The binder covers a largely hydrophobic surface on an Rrf2 family transcriptional regulator from Candidatus Wirthbacteria, made up of a long helix late in the chain, nearby loops and the N-terminal region. The binder is a 66-residue miniprotein with two helices joined by a loop. All structures and binding outcomes here are computer predictions, not measurements.

Target sequence (possibly one domain of the protein): MKLTTEEGYALRAMVFLAKQTEEDHAFSLTEIAKVEKLPLHFLEQIFIKLRRQELVISLRGALGGYRLSRPAELISAFDVMQAVGDTVSLLDCNRDFCPQGDCSMSPFLLKLQHTITTTLQGTSLHALANPTL

Starting binder: GRRRSRRSRRSRRERRKFIRYLRKIIRFLEDLFDFASKNGEDITNNPWAELRQAYREVKSILKKLQ

Backbone model:
């Protein structure tokens, strides 16, 4: 995966949860790992971060596991990637990346960064789970 | 001269850093388009269309720098 491993795995796991139509049902990390063929150890680390950012909630007991904290339409791909990865740092343009100290590329890189951020913020988990025809 | 050589080495190092940065952006965008496409997003419409145009521009810039 050319995204960071955590970002890619987090997006896949969250889209899986967004595809589930049964309200109040939670999915264990073992179930998610099996269906999405993801390493369980990575999911454990990822879901700590997702829960910390309140994108998922955990439930205990026999019906324990994770579900989305709010409707999938209210969680963006950007929210997920920001919670688990360092996408903002990767996309940041700073003076250290200007080849000759010249800022001639800065407007282009700033526009690129804005376009990436806007696209991801405008892409909900609902949209990713329910493709349009 | 010696001053030209020193500036030339710094300029090449900064250029290499920038090339690596552009390559990381290109890889990230390719992964993002692949993920979106596999999940049924229509990447020919906005806002994806604007991002695809930016991607082509980054590739063009990288080609000129190499």
């Amino acid at each position: 995966m050319k995204l960071t491993t955590e970002e890619g795995y987090a997006l896949r796991a969250m889209v899986f949860l967004a595809k589930q139509t049964e309200e109040d049902h939670a999915f264990s990390l073992t179930e998610i790992a099996k269906v999405e063929k993801l390493p369980l150890h990575f999911l454990e680390q990822i879901f700590i971060k997702l829960r910390r950012q309140e994108l998922v909630i955990s439930l205990r007991g026999a019906l324990g596991g994770y579900r989305l904290s709010r409707p999938a339409e209210l969680i963006s791909a950007f929210d997920v990637m920001q919670a688990v990865g360092d996408t903002v740092s990767l996309l940041d343009c700073n003076r250290d990346f200007c080849p000759q100290g010249d800022c001639s590329m800065s407007p282009f890189l700033l526009k690129l960064q804005h376009t990436i951020t806007t696209t991801l913020q405008g892409t909900s988990l609902h949209a990713l789970a329910n493709p349009t025809l | 001269g010696r001053r030209r050589s020193r500036r030339s080495r710094r300029s090449r190092r900064e250029r290499r850093k920038f090339i690596r940065y552009l390559r990381k952006i290109i890889r990230f965008l390719e992964d993002l388009f692949d993920f979106a496409s596999k999940n049924g997003e229509d990447i020919t419409n906005n806002p994806w269309a604007e991002l695809r145009q930016a991607y082509r521009e980054v590739k063009s810039i990288l080609k000129k720098l190499q």

Each mutant is compared with the template, the best design so far, which at first is the starting binder.

The first mutant has isoleucine in place of Leu51, which sits in the binder's second helix against target Thr115, Ile116 and Thr119. Predicted affinity decreases. The mutant has no reliable modelled pose, so its contacts are unknown. Isoleucine branches closer to the backbone than leucine, which may spoil the fit against the target helix.

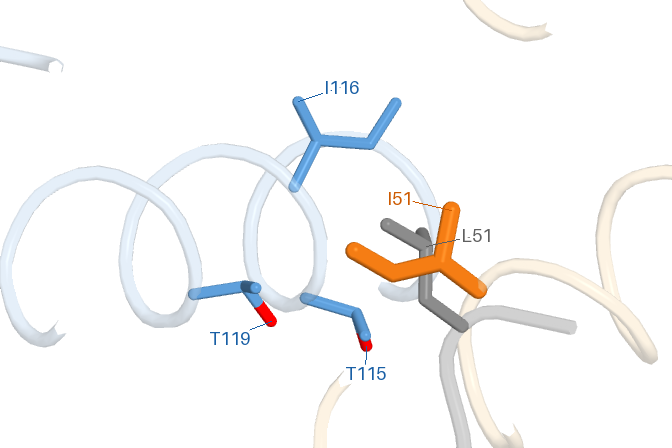
Isoleucine in place of Leu51 by target Thr115, Ile116 and Thr119, with the old side chain gray, the new one orange and target residues blue. In every panel, a dashed line is a polar contact in that particular model; the text follows the consensus of the predictions, so the two can differ.

Glutamate in place of Leu32 alters a first-helix residue that rests on target Leu120. The result is a large predicted loss. No dependable pose emerges, but burying a negative charge against a hydrocarbon side chain is probably costly.

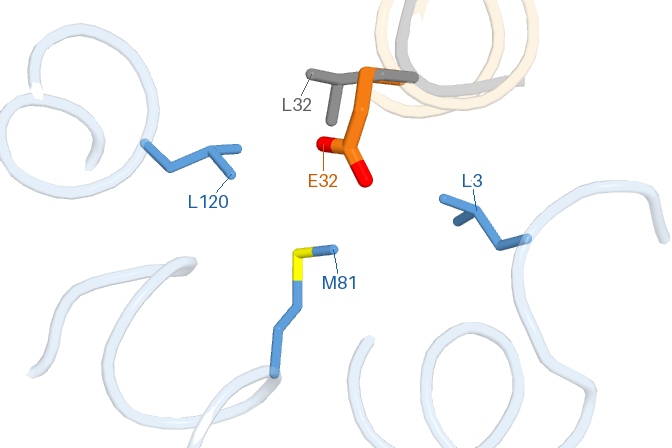
Glutamate in place of Leu32, overlaid on the template's pose, with target Leu3, Met81 and Leu120.

Tyrosine in place of Glu14 changes a first-helix contact with target Pro99. Predicted affinity is about the same. The tyrosine also lies against Pro99, while binder Phe28 loses touch with target Leu90. This peripheral site seems to accept either a charge or a ring.

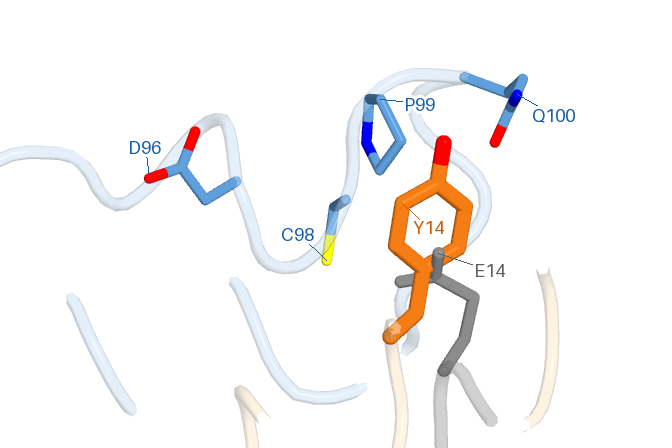
Tyrosine in place of Glu14, with target Asp96, Cys98, Pro99 and Gln100.

Tyrosine in place of Leu51 revisits the contact with target Thr115, Ile116 and Thr119. This mutant is predicted to bind far worse, and it cannot be placed with confidence. Taken with the isoleucine result, this suggests a snug site that suits leucine's shape and has little room for a large ring.

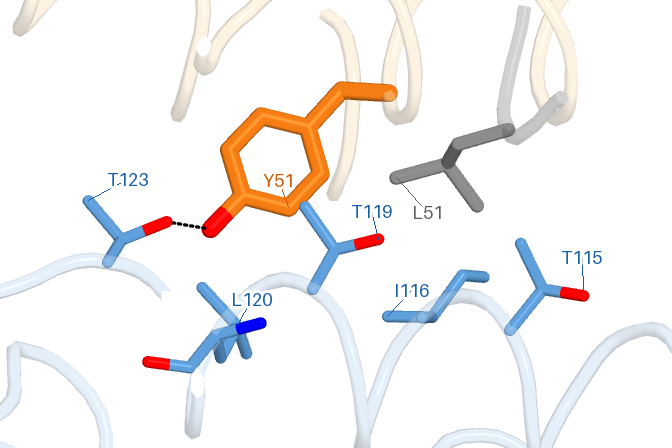
Tyrosine in place of Leu51, with target Thr115, Ile116, Thr119, Leu120 and Thr123.

Valine in place of Ile61 shortens a second-helix side chain that touches target Met105 and Phe108. The ranking hardly moves. Valine makes no lasting target contact; elsewhere, binder Ile25 reaches target Leu90 and binder Glu14 leaves target Pro99. The isoleucine's contacts apparently contribute little.

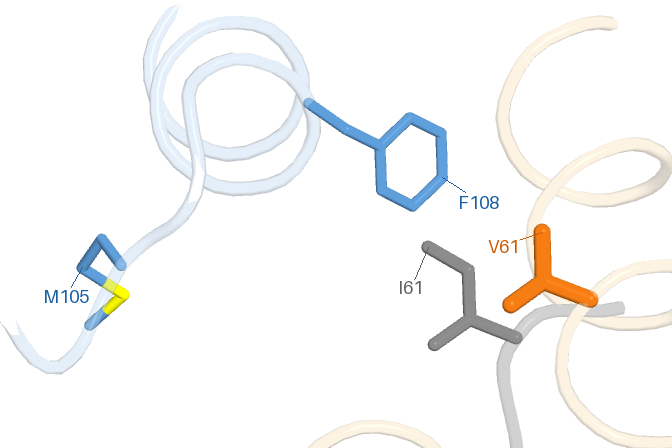
Valine in place of Ile61, with target Met105 and Phe108.

Methionine in place of Phe35 removes a first-helix ring that lies against target Leu11, Arg12 and Leu128. The predicted effect is negative, and the pose becomes uncertain. Methionine is also hydrophobic, so the broad, rigid face of the ring may be what matters here.

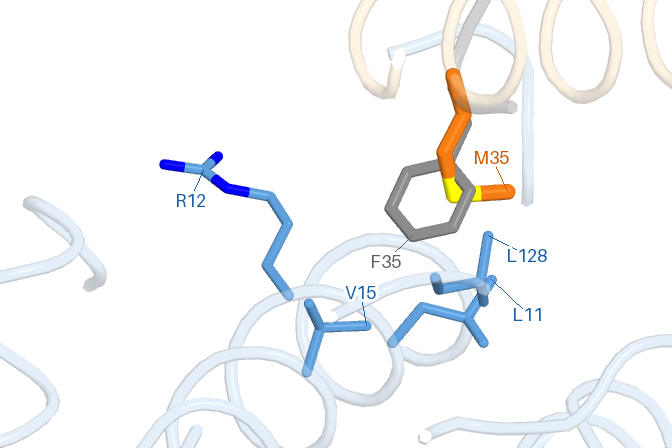
Methionine in place of Phe35, overlaid on the template's pose, with target Leu11, Arg12, Val15 and Leu128.

Proline in place of Gly40 changes a loop residue that only grazes target Pro131 and Thr132. The predicted effect is neutral. Proline has no stable target contact, while binder Trp48 gains a hydrogen bond to target Thr123 and binder Glu57 loses target Phe108. The loop seems to tolerate the stiffer residue.

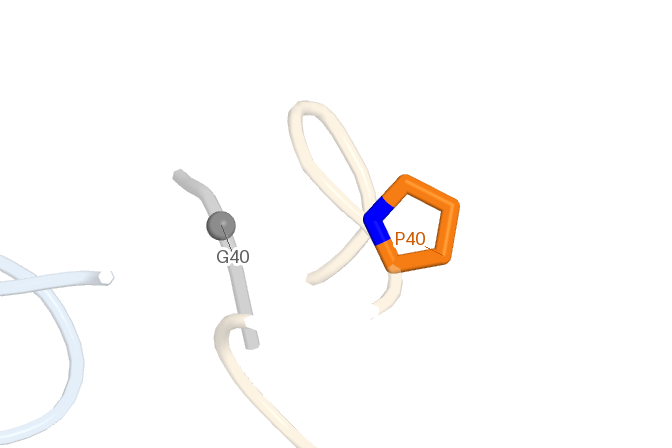
Proline in place of Gly40, with the old binder overlaid on the new pose and no target residue near enough to draw.

Phenylalanine in place of Leu22 enlarges a first-helix residue that just brushes target Leu109. The mutant ranks level with the template. The ring settles against target Met105 and Leu109, so added contact alone does not ensure a predicted gain.

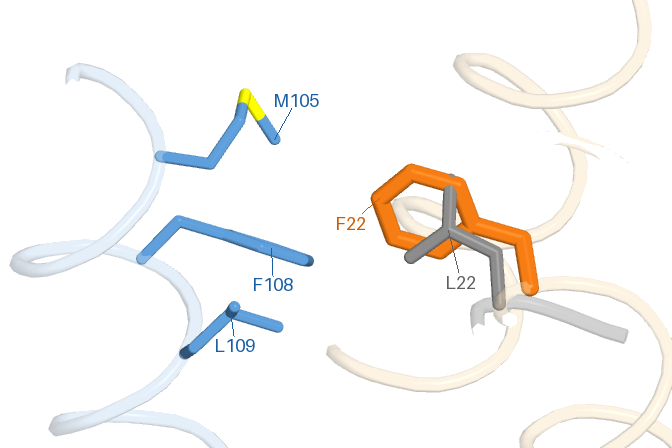
Phenylalanine in place of Leu22, with target Met105, Phe108 and Leu109.

Threonine in place of Phe28 replaces a first-helix ring nestled among target Leu3, Met81, Leu90 and Ile116. Predicted affinity decreases sharply. There is no trustworthy pose to inspect, but a small polar side chain would probably leave this hydrophobic hollow unfilled.

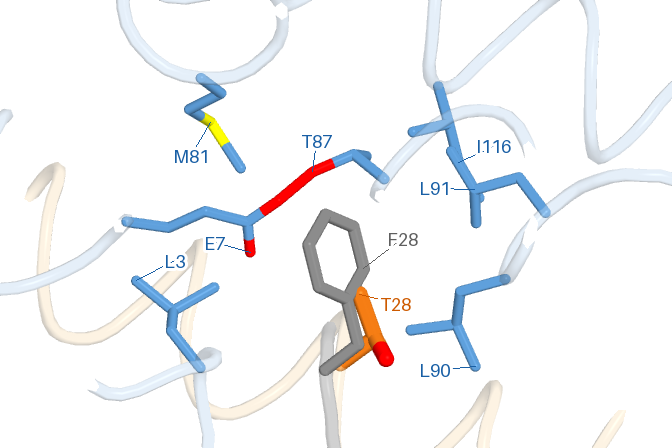
Threonine in place of Phe28, overlaid on the template's pose, with target residues including Leu3, Met81, Leu90 and Ile116.

Leucine in place of Phe33 affects a first-helix position with no consistent target contact. Predicted binding is essentially unchanged. Leucine also stays off the target, while binder Leu32 gains target Met81 and binder Phe28 loses target Leu90. Either hydrophobic residue seems to serve here.

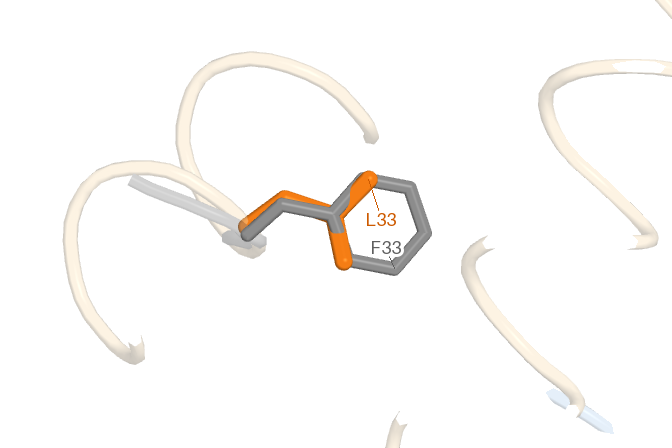
Leucine in place of Phe33, with no target residue near enough to draw.

Methionine in place of Glu41 changes a loop residue lying against target Leu128. Predicted affinity increases, and this mutant becomes the template. Methionine keeps the Leu128 contact and extends to target Ala127. A flexible, uncharged side chain probably suits this nonpolar patch better than a carboxylate, which prefers water.

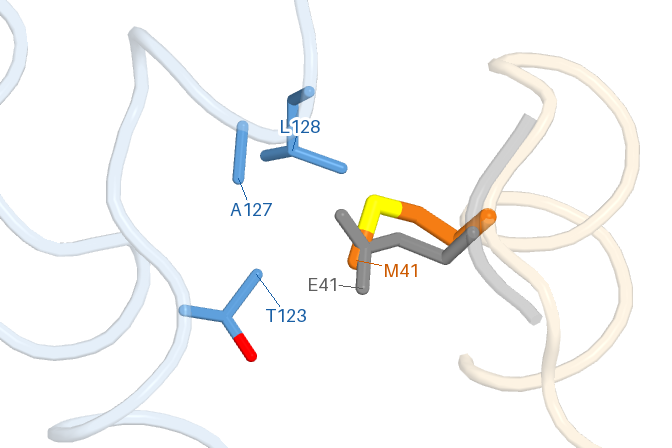
Methionine in place of Glu41, with target Thr123, Ala127 and Leu128.

Tyrosine in place of Asp31 replaces a first-helix residue that touches target Leu3 and hydrogen-bonds to its backbone. There is no clear predicted gain or loss. Tyrosine lies on target Gly8 instead; binder Met41 adds target Thr123, and binder Lys24 loses target Met1. The new packing may offset the lost hydrogen bond.

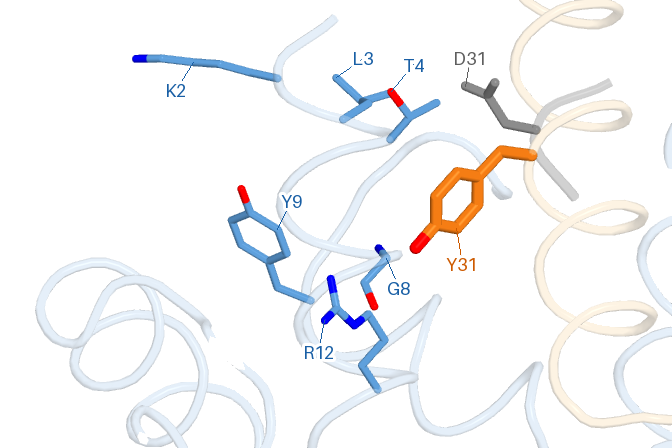
Tyrosine in place of Asp31, with target residues including Leu3, Gly8 and Arg12.

Phenylalanine in place of Asn39 changes the end of the first helix, where the template makes only glancing contact with target Val15, Lys19, Leu128 and Pro131. The mutant is predicted to bind better and takes over as the template, keeping Met41. The ring sits against target Arg12, Val15 and Leu128, plausibly covering nonpolar surface that asparagine leaves exposed. Farther away, target Met1 trades binder Lys24 for Ile25 and Phe28, while binder Phe28 loses target Met81 and binder Trp48 loses its packing on target Thr123.

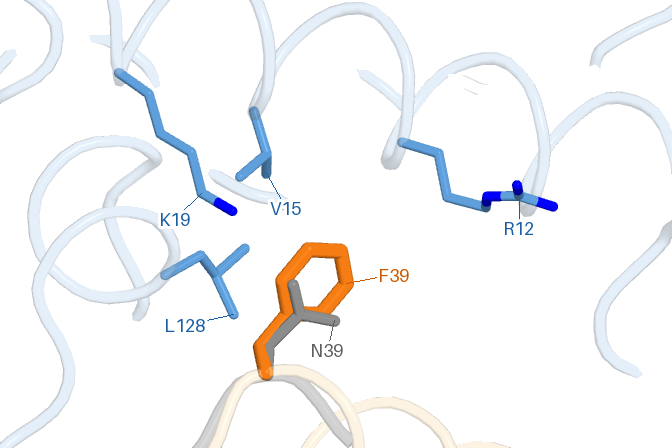
Phenylalanine in place of Asn39, with target Arg12, Val15, Lys19 and Leu128.

Alanine in place of Lys17 trims a first-helix residue that has no persistent target contact. Predicted affinity holds steady. Alanine touches target Asp96, but neither this small contact nor the lysine's charge appears to matter much.

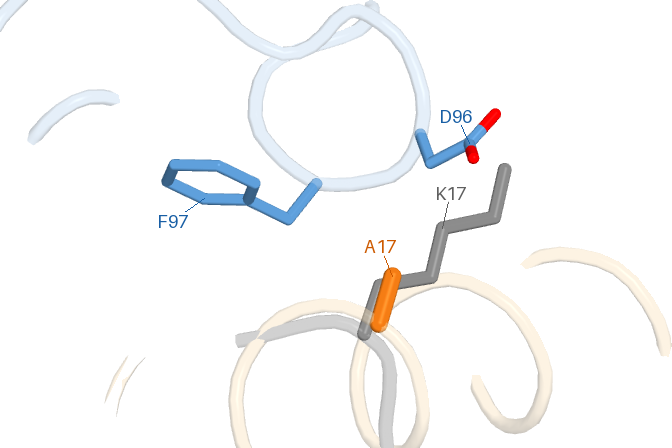
Alanine in place of Lys17, with target Asp96 and Phe97.

Asparagine in place of Asp34 removes a charge from a first-helix position that does not engage the target. The mutant ranks about the same. Asparagine stays clear of the target too, which probably explains why the swap matters so little.

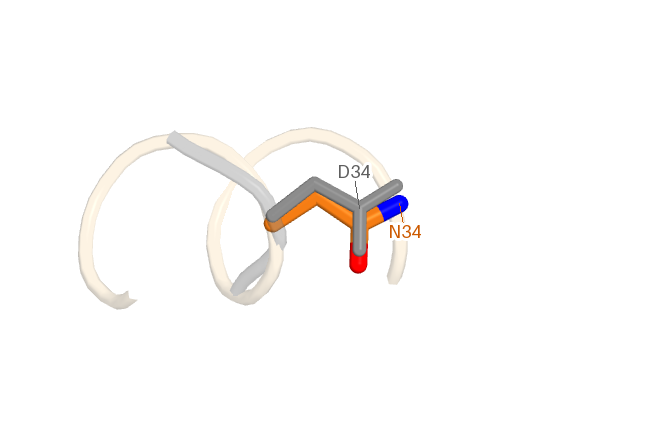
Asparagine in place of Asp34, with no target residue near enough to draw.

Lysine in place of Leu22 changes a residue with no regular target contact in the current template. The predicted effect is strongly negative. Lysine only skims target Met105, and binder Phe28 regains target Met81, so the contacts do not explain the loss. Since phenylalanine is tolerated here, the position may need to stay hydrophobic, perhaps to support the binder's own fold or because it lies near nonpolar target surface.

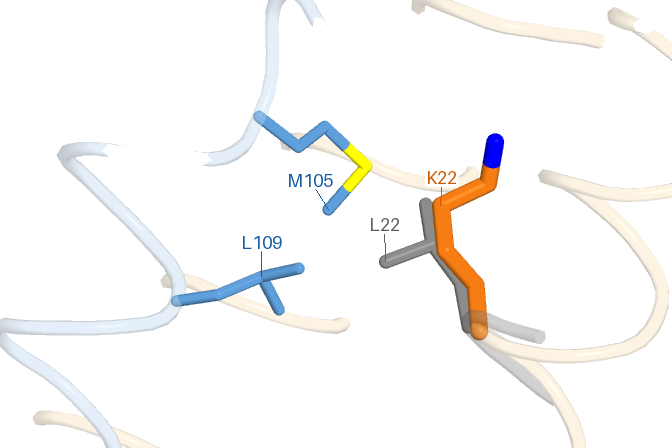
Lysine in place of Leu22, with target Met105 and Leu109.

Tyrosine in place of Phe28 adds a hydroxyl to a ring that now touches target Met1, Lys2, Leu3, Leu90 and Ile116. This mutant ranks better and becomes the template. Tyrosine keeps those contacts except Leu90 and shows no new hydrogen bond, so the cause of the predicted gain is unclear. Together with the threonine result, it suggests that the site needs a large ring and can accommodate a polar tip.

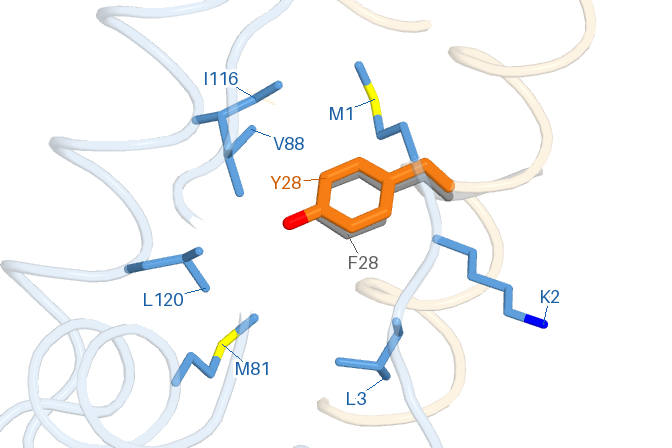
Tyrosine in place of Phe28, with target residues including Met1, Lys2, Leu3 and Ile116.

The best design overall carries Tyr28, Phe39 and Met41. It ranks far better than the starting binder, and its interface is predicted with confidence.

Final binder: GRRRSRRSRRSRRERRKFIRYLRKIIRYLEDLFDFASKFGMDITNNPWAELRQAYREVKSILKKLQ

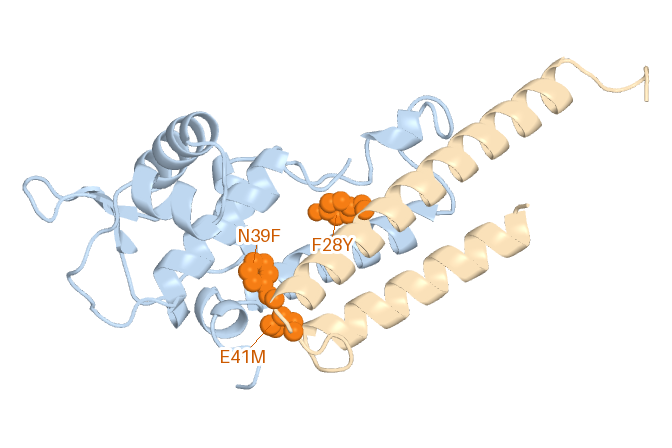
The final complex, with the target pale blue, the binder pale orange and the changed side chains Tyr28, Phe39 and Met41 as orange spheres.

For this target, the predictions favor a continuous hydrophobic face with aromatic anchors on the binder's first helix. Position 28 does best with tyrosine, set between the target's N-terminus and Ile116. Phenylalanine is favored at 35, on target Leu11, and at 39, on target Arg12, Val15 and Leu128. Methionine at 41 extends this face over target Ala127 and Leu128, and leucine at 51 fits against target Thr115, Ile116 and Thr119. Binder Phe18, Tyr21, Ile25, Leu29, Pro47, Trp48 and Val58 also line the modelled interface, though no swap tests them.

The predictions argue against glutamate at binder position 32 and lysine at 22, both of which seem to need hydrophobic side chains. They also disfavor giving up the ring at 28 or 35, and using isoleucine or tyrosine at 51. Binder positions 14, 17, 31, 33, 34, 40 and 61 tolerate the swaps tried, with no predicted benefit.